Interviewer: The target is an ABM domain-containing protein from Alphaproteobacteria: MILIEGTVRIPPANLEKARGVMEQMIRASRAEAGCIDYAYSVDVLDPGLIRVNERWESREALAAHFKTAHMATWRSFFPELGITDRSLRLYEADPEPI

The starting antibody Fv, numbered sequentially along each chain, is: VH: EVQLQESGPSLVKPSQTLSLTCSVTGDSITSDIFNWIRKFPGNKLEYMGYIDYDGGTNYNPSLKSRISITRDTSKNQYYLQLNSVTTEDTATYYCARGNVVYAFDYWGQGTTLTVSS VL: DVLMTQTPLSLPVSLGDQASISCRSSQSFNEKSGGNELEWYLQKPGQSPKLLIYKVSERFSGVPDRFSGSGSGTDFTLKISRVEAEDLGVYYCFQEINKIYTFGAGTKLELK

Predicted complex (target, then binder):
């Protein structure tokens, strides 16, 4: 299993106009083959910080994700939305139940 | 079909800056990882660095003080700049594509650069 | 610092021989950190390097099944079951460990 974890930054004033584009990206990504989970969350203590969490079945599924039309569309909005400072990490791990 | 093509000077004088261009067709430089690698006389390969999906860079620590990798997404090109060259920088320079699955699945044909006074 | 040691540096063969190339890493690949696990490349005379093997043992598309990769931890092997003329050239191992990208010194496969 592939885990992607990290953050991006957005001016808080832009969150409302970004909501529709983020929803489209999340819904399209969750529909991809090999996507286990895909989520963006706003940090409670830092409204300009969006936490990114993704789970993929394989590296091949993740590589295909980077080539999708919805990824290209999402990235095209970054200048208008002021999205910057993308900092993500990839981990290979199997979850343990608690 | 994905193709990578290196271009730039074949000769540079010591202490000058080497500048090379990689032109990419059949793929977007924002959807994969794009690398520079060089081969010295005697067939040794050295990894130099990459520019990734978001324009982030990673450099070989031995080159970090001298190297810069940049891109122009509108031209689908990425660039190598190496400052303060010496004769030890004489090599064949390759651009290469990779992703999270393969480090280098497509390579350019290479361009030979000689550093000589 | 990561070192990749290839042996032998020169491997003279006759066509039809089995060939074996060793690669040893000074550090183990950390599966939890991500990155590209051990790969093998061939550079034929007058050509650019080409990917042969990724993830230690997976053949890249179009690579004949006479090529096989094996190993774990720090010790890896590329085998060619029956060397053909088009297999001659320089073989490189490669690994990413903690964002350090390292090639072996190369093994020249050449006719006796």
């Amino acid at each position: 299993m592939i885990l992607i974890e990290g953050t991006v930054r957005i001016p808080p004033a832009n969150l409302e106009k970004a909501r529709g584009v983020m929803e489209q990206m999340i819904r399209a990504s969750r529909a991809e083959a090999g996507c286990i989970d895909y989520a963006y969350s706003v940090d409670v203590l830092d409204p300009g910080l969006i936490r990114v969490n993704e789970r993929w079945e394989s590296r091949e599924a993740l590589a295909a994700h980077f080539k999708t039309a919805h990824m290209a569309t999402w990235r095209s909005f970054f200048p208008e939305l002021g999205i910057t400072d993308r900092s993500l990490r990839l981990y290979e791990a199997d979850p343990e139940p608690i | 079909e994905v193709q990578l093509q290196e271009s730039g000077p074949s000769l540079v004088k010591p202490s000058q800056t080497l500048s090379l261009t990689c032109s990419v067709t059949g793929d977007s430089i924002t959807s994969d990882i794009f690398n520079w690698i060089r081969k010295f006389p005697g067939n040794k390969l050295e990894y130099m660095g990459y520019i990734d999906y978001d324009g982030g860079t990673n450099y070989n620590p031995s080159l970090k003080s001298r190297i810069s990798i940049t891109r122009d997404t509108s031209k689908n090109q990425y660039y190598l700049q190496l400052n303060s060259v010496t004769t030890e920088d004489t090599a064949t320079y390759y651009c290469a594509r990779g992703n999270v699955v393969y480090a280098f699945d497509y390579w350019g044909q290479g361009t030979t650069l000689t550093v000589s006074s | 610092d990561v070192l990749m040691t290839q042996t032998p540096l020169s491997l003279p063969v006759s066509l039809g021989d089995q060939a074996s190339i060793s690669c040893r890493s000074s550090q183990s690949f950390n599966e939890k950190s991500g990155g590209n696990e051990l790969e093998w490349y061939l550079q034929k005379p007058g050509q650019s390097p080409k990917l042969l093997i990724y993830k230690v043992s997976e053949r890249f598309s179009g690579v004949p099944d006479r090529f096989s990769g094996s190993g774990s931890g720090t010790d890896f092997t590329l085998k060619i079951s029956r060397v053909e003329a088009e297999d001659l050239g320089v073989y490189y191992c490669f690994q990413e460990i903690n964002k350090i990208y390292t090639f072996g010194a190369g093994t020249k496969l050449e006719l006796k």

All structures and effects described here come from computer predictions, not measurements.

What does VH p.Val101Glu / VL p.Lys32Asp do?

Designer: It is predicted to diminish binding, so the starting sequence remains the working design. VH Glu101 rests against target Arg59 and Glu60, as valine does, but brings a negative charge close to Glu60. That repulsion may outweigh a new hydrogen bond from the VL Gly34 backbone to target Arg59. VL residue 32 only grazes the target either way.

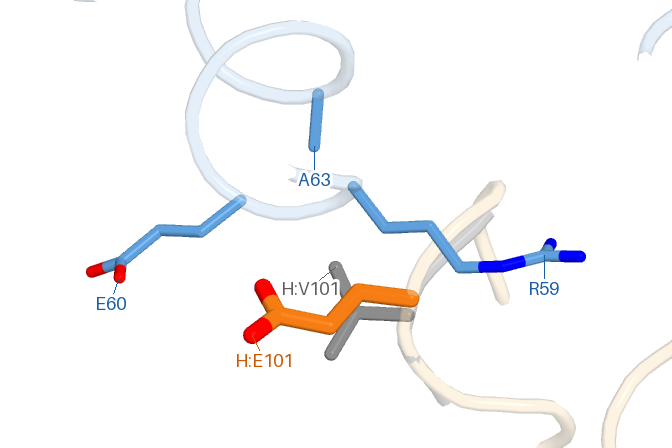
VH p.Val101Glu beside target Arg59, Glu60 and Ala63, with the old side chain gray, the new one orange and target residues blue. Throughout, dashed lines are the polar contacts of just the one model drawn; the text goes by what most predictions agree on, which may be fewer bonds.

Interviewer: How about VH p.Asp27Ala / VH p.Asp32Glu / VL p.Ser33Thr / VL p.Gly35Asp?

Designer: This design is predicted to bind far more weakly. In the working design, both VH aspartates form salt bridges with target Lys67, and the VL Gly35 backbone hydrogen-bonds to target Arg59. Disturbing these could be costly, but the variant cannot be placed reliably, so its contacts are unknown.

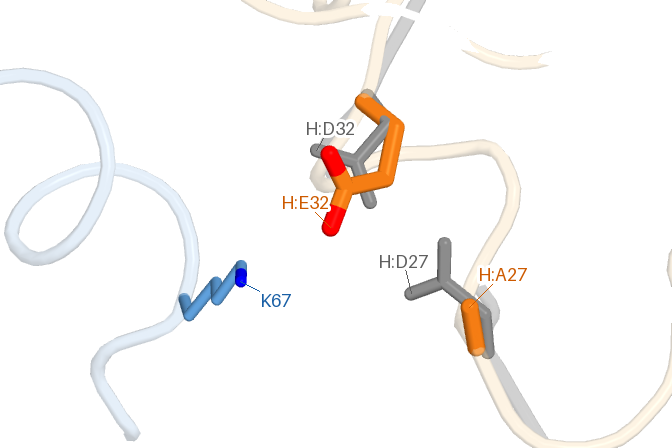
VH p.Asp27Ala / VH p.Asp32Glu beside target Lys67.

Interviewer: And VH p.Thr30Val / VH p.Asp54Trp?

Designer: The pair is predicted to boost binding and joins the working design. VH Asp54 forms salt bridges with target Arg75 and Arg86, whereas tryptophan lies against both arginines and target Phe66, Met71 and Phe78. VH Val30 keeps threonine's backbone hydrogen bond to target Arg75 and adds packing there. Covering this greasy patch seems worth more than the salt bridges.

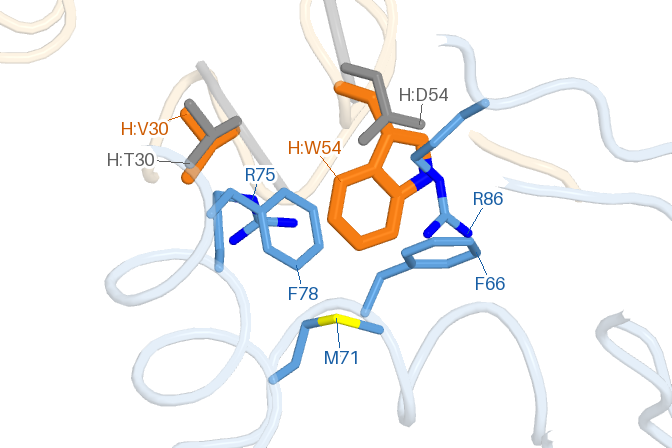
VH p.Thr30Val / VH p.Asp54Trp with target Phe66, Met71, Arg75, Phe78 and Arg86.

Interviewer: What happens with VH p.Asp27Gln / VH p.Ser31Met / VH p.Val100Gly / VL p.Lys32Arg?

Designer: Predicted binding diminishes sharply, and no dependable arrangement emerges. Glycine removes the VH Val100 side chain that nestles among target Arg59, Leu62 and Ala63, while glutamine removes the VH Asp27 charge that pairs with target Lys67. Either loss could matter, though the four mutations cannot be separated.

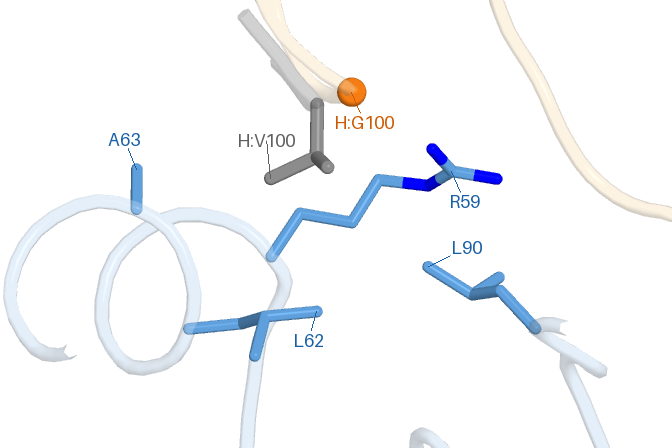
VH p.Val100Gly, overlaid on the earlier design's pose, with target Arg59, Leu62, Ala63 and Leu90.

Interviewer: What about VH p.Asp32Arg / VL p.Gly34Asn?

Designer: Much weaker binding is predicted, with the antibody's position left uncertain. Arginine puts a positive charge where VH Asp32 pairs with target Lys67, plausibly turning attraction into repulsion. Replacing VL Gly34 might also disturb its backbone-to-backbone hydrogen bond with target Leu90.

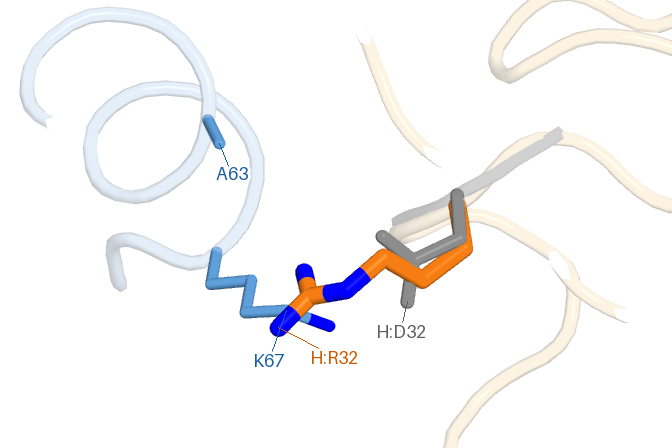
VH p.Asp32Arg, overlaid on the earlier design's pose, with target Ala63 and Lys67.

Interviewer: How does VL p.Lys99Glu fare?

Designer: It is predicted to bind more tightly and becomes the working design. VL Lys99 has no lasting contact with the target, while glutamate forms a salt bridge with target Arg89. As the sole mutation it earns the credit, probably by matching that positive charge.

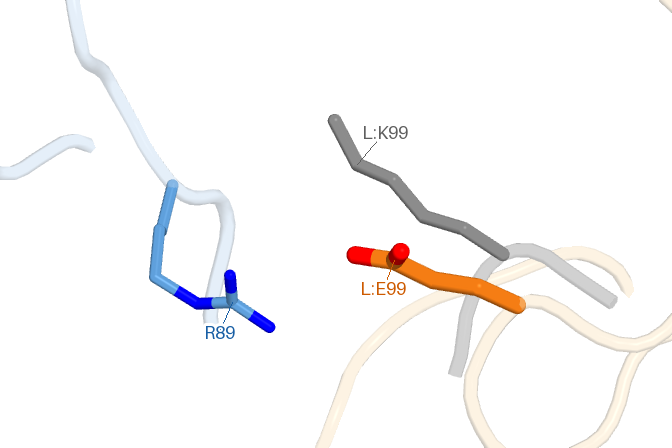
VL p.Lys99Glu beside target Arg89.

Interviewer: And VH p.Asp32Asn / VH p.Val100Tyr?

Designer: Together they are predicted to diminish binding greatly. Asparagine resembles VH Asp32 in shape but lacks the charge for its salt bridge to target Lys67. Tyrosine may be too bulky where VH Val100 fits against target Arg59, Leu62, Ala63 and Leu90. Both ideas are inferences, as the variant has no trustworthy modelled interface.

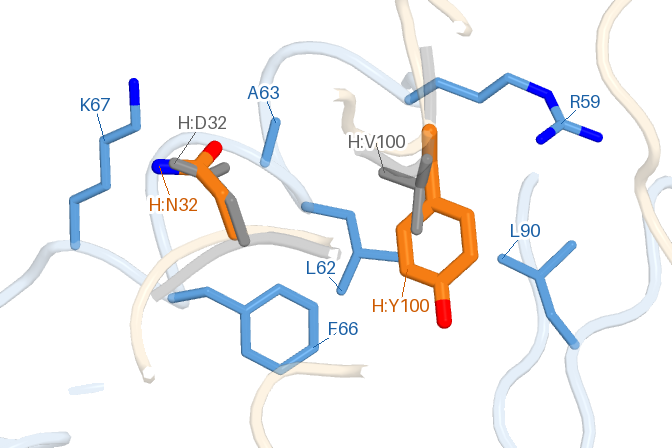
VH p.Asp32Asn / VH p.Val100Tyr with target Arg59, Leu62, Ala63, Phe66, Lys67 and Leu90.

Interviewer: What comes of VH p.Ser31Asn / VH p.Val101Ala / VL p.Lys32Ile / VL p.Gly34Leu?

Designer: The design is predicted to bind much more weakly, which the contacts do not explain. VH Ala101 still touches target Arg59 and Glu60, and VL residue 34 stays peripheral. Some glancing contacts even become closer: VH Asn31 presses against target Lys67 and hydrogen-bonds to Arg75, and VL Ile32 meets target Tyr91.

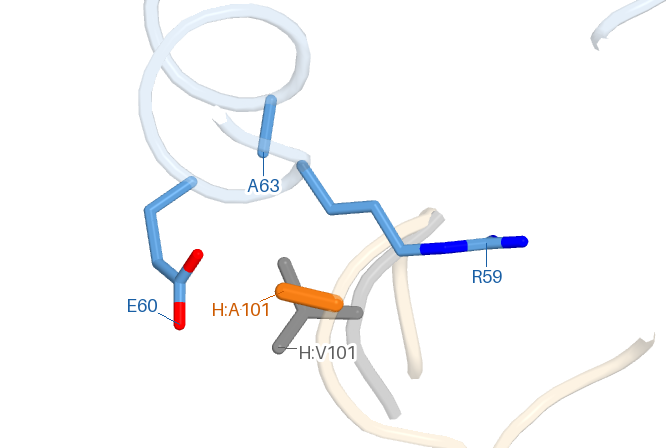
VH p.Val101Ala beside target Arg59, Glu60 and Ala63.

Interviewer: How about VH p.Trp54Asp / VL p.Gly34Ser?

Designer: That combination is predicted to diminish binding. VH Asp54 regains a salt bridge with target Arg86 but gives up tryptophan's contacts with target Phe66, Met71 and Phe78, and VH Val30 stops leaning on target Arg75. VL residue 34 hardly reaches the target in either form, so lost hydrophobic contact is the likelier cause.

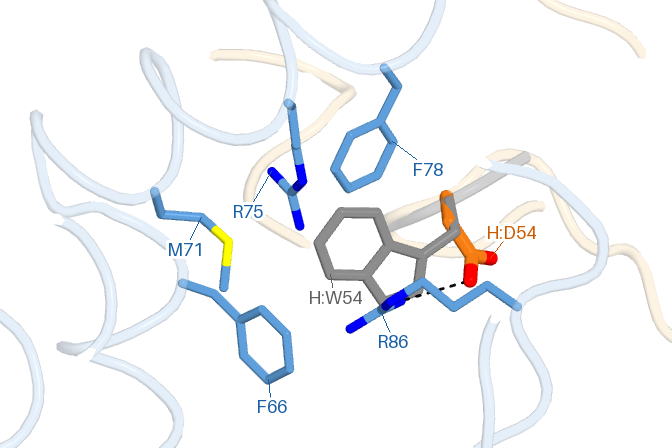
VH p.Trp54Asp with target Phe66, Met71, Arg75, Phe78 and Arg86.

Interviewer: What does VH p.Val101Ile / VL p.Gly35Met do?

Designer: Predicted binding is about the same, and the pair is not adopted. VH Ile101 keeps valine's contacts with target Arg59 and Glu60 and also reaches Ala63. VL Met35 preserves glycine's hydrogen bond to target Arg59, which uses the binder's backbone rather than a side chain.

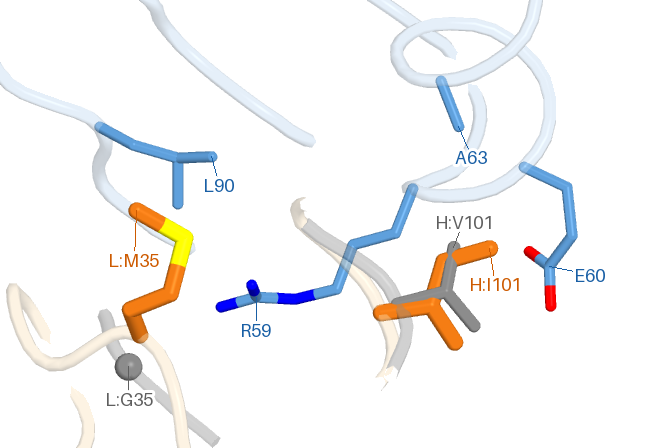
VH p.Val101Ile / VL p.Gly35Met with target Arg59, Glu60, Ala63 and Leu90.

Interviewer: And VH p.Ile29Val / VH p.Gly56Gln / VH p.Val101Ile / VL p.Glu31Arg?

Designer: These are predicted to boost binding, and all four carry forward. VH Gln56 hydrogen-bonds to the backbone of target Arg86, where glycine has no stable contact, and VH Ile101 again reaches target Ala63. VH residue 29 stays off the interface, and VL residue 31 only brushes target Glu92. Elsewhere, VH Ser31 gains a hydrogen bond to target Lys67, while target Arg59 loses its bond to VL Gly35 and sits near the like charge of VL Lys55. The glutamine is a plausible contributor, but no design isolates it.

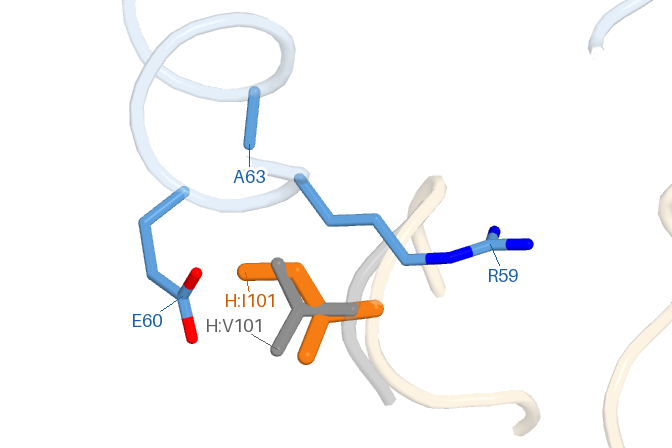
VH p.Val101Ile beside target Arg59, Glu60 and Ala63.

Interviewer: What about VH p.Val30Leu / VH p.Ser31Lys / VH p.Ile101Val / VL p.Lys55Tyr?

Designer: Far weaker binding is predicted. VH residues 30 and 31 lose their hydrogen bonds to target Arg75 and Lys67 respectively, and VH Val101 falls short of target Ala63. VL Tyr55 trades lysine's salt bridge with target Glu92 for a hydrogen bond and packing with target Arg59. The losses apparently outweigh these gains and others, including a backbone hydrogen bond between VL Arg31 and target Glu92.

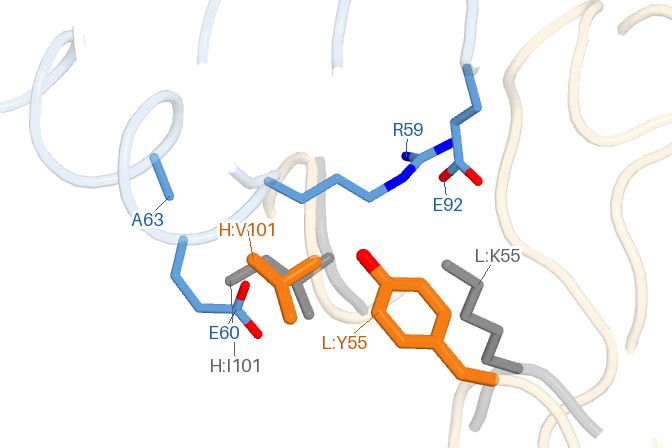
VH p.Ile101Val / VL p.Lys55Tyr with target Arg59, Glu60, Ala63 and Glu92.

Interviewer: How does VH p.Asp32Gly / VH p.Asn99Arg turn out?

Designer: It is predicted to diminish binding severely, leaving no reliable picture of the complex. Glycine cannot supply the salt bridge from VH Asp32 to target Lys67. VH Asn99 only skims target Ala63, and a long, positive arginine there might crowd the helix or repel that lysine.

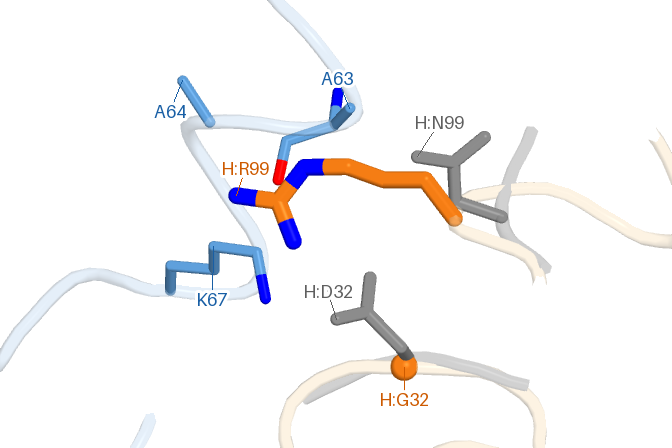
VH p.Asp32Gly / VH p.Asn99Arg, overlaid on the earlier design's pose, with target Ala63, Ala64 and Lys67.

Interviewer: And VL p.Ser33Asn?

Designer: It leaves predicted binding essentially unchanged, so the serine stays. Both side chains make only faint contact with target Arg89 and Leu90. The VL Gly35 backbone recovers its hydrogen bond to target Arg59, without evident benefit.

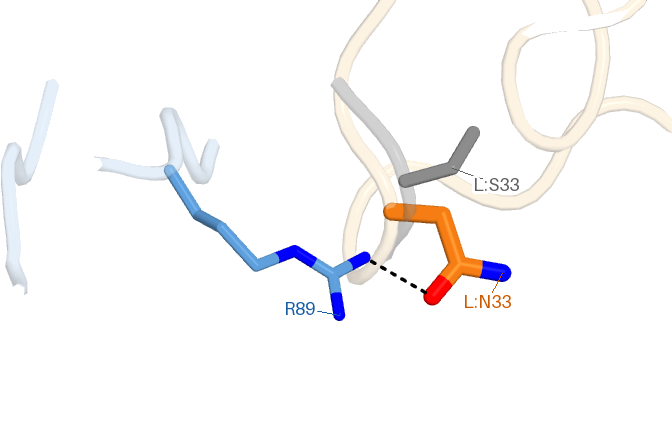
VL p.Ser33Asn beside target Arg89.

Interviewer: What happens with VH p.Tyr53Trp / VL p.Gly34Asn?

Designer: This is predicted to bind about as tightly as the working design, which is retained. VH Trp53 keeps tyrosine's contact with target Phe66 but loses the backbone hydrogen bond to target Arg75. VL Asn34 settles against target Leu90, which glycine only grazes, while VH Val100 loses its contact there. The changes may cancel out.

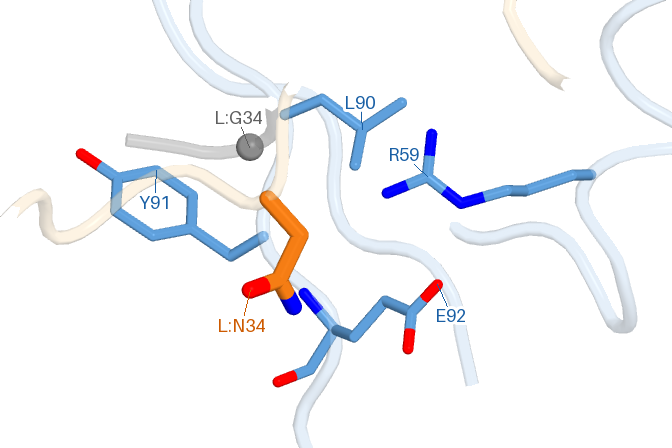
VL p.Gly34Asn with target Arg59, Leu90, Tyr91 and Glu92.

Interviewer: How about VH p.Val30Thr / VH p.Trp54Asp?

Designer: Restoring these starting residues is predicted to diminish binding markedly. VH Asp54 recovers salt bridges to target Arg75 and Arg86 but abandons Phe66, Met71 and Phe78. VH Thr30 keeps the backbone hydrogen bond to target Arg75 without valine's packing. Charge pairing again seems a poor substitute for nonpolar contact here.

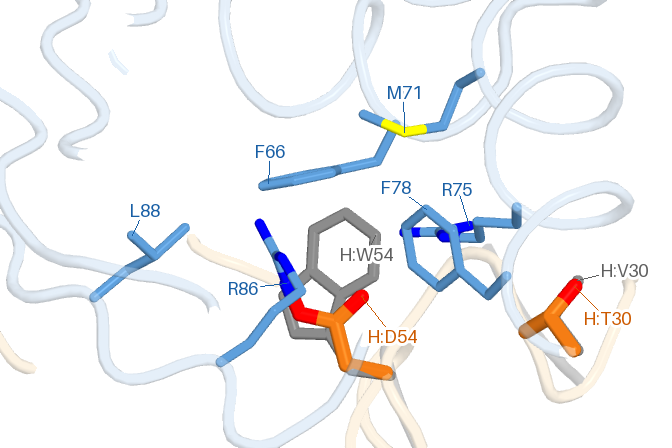
VH p.Val30Thr / VH p.Trp54Asp with target Phe66, Met71, Arg75, Phe78, Arg86 and Leu88.

Interviewer: And VH p.Trp54Asp / VH p.Ile101Val?

Designer: The design is predicted to bind more weakly and is set aside. VH Asp54 makes the same exchange of hydrophobic contacts for salt bridges, probably at a cost, and VH Val101 no longer reaches target Ala63. VL Lys55 also loses both its salt bridge to target Glu92 and its closeness to the like-charged target Arg59.

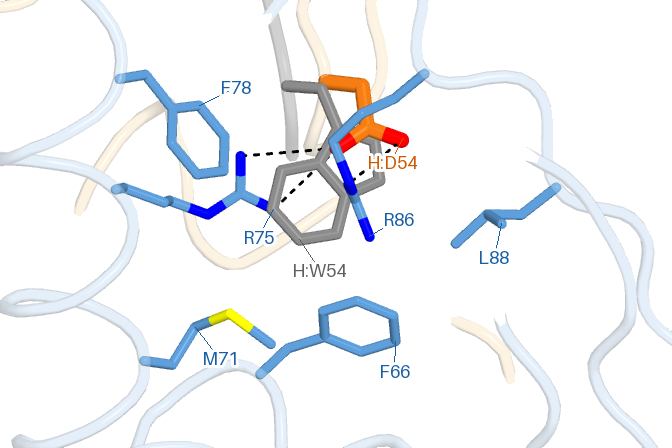
VH p.Trp54Asp with target Phe66, Met71, Arg75, Phe78, Arg86 and Leu88.

Interviewer: Which design is best overall?

Designer: The working design carrying VH p.Ile29Val / VH p.Thr30Val / VH p.Asp54Trp / VH p.Gly56Gln / VH p.Val101Ile / VL p.Glu31Arg / VL p.Lys99Glu. It is predicted to bind far more tightly than the start, with a confidently modelled interface.

Its sequence is: VH: EVQLQESGPSLVKPSQTLSLTCSVTGDSVVSDIFNWIRKFPGNKLEYMGYIDYWGQTNYNPSLKSRISITRDTSKNQYYLQLNSVTTEDTATYYCARGNVIYAFDYWGQGTTLTVSS VL: DVLMTQTPLSLPVSLGDQASISCRSSQSFNRKSGGNELEWYLQKPGQSPKLLIYKVSERFSGVPDRFSGSGSGTDFTLKISRVEAEDLGVYYCFQEINEIYTFGAGTKLELK

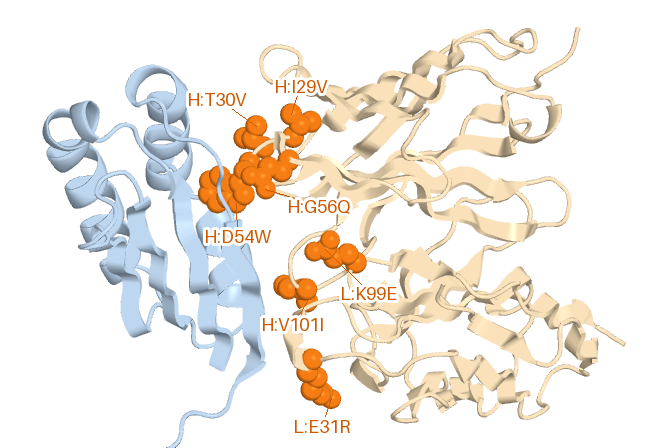
The whole final complex, with the target pale blue, the binder pale orange and side chains that differ from the start as orange spheres.

Interviewer: What does this target want from a binder?

Designer: The predictions favor a large aromatic side chain, tryptophan, at VH 54 to cover target Phe66, Met71 and Phe78. Nearby they favor valine at VH 30 against target Arg75, an aromatic ring at VH 53 against target Phe66, and possibly glutamine at VH 56 to reach the backbone of target Arg86. Branched nonpolar residues suit the target helix from Arg59 to Ala63: valine at VH 100, and isoleucine or valine at VH 101.

Acidic side chains are favored at VH 27 and VH 32, facing target Lys67, and at VL 99, facing target Arg89. Only the VL glutamate's benefit is shown in isolation, although every design that replaces either VH aspartate is predicted to bind far more weakly.

The predictions argue against aspartate at VH 54, glycine or tyrosine at VH 100, and a negative charge at VH 101 beside target Glu60, though each of these comes with other mutations. A design that gains a contact is also not always predicted to bind more tightly.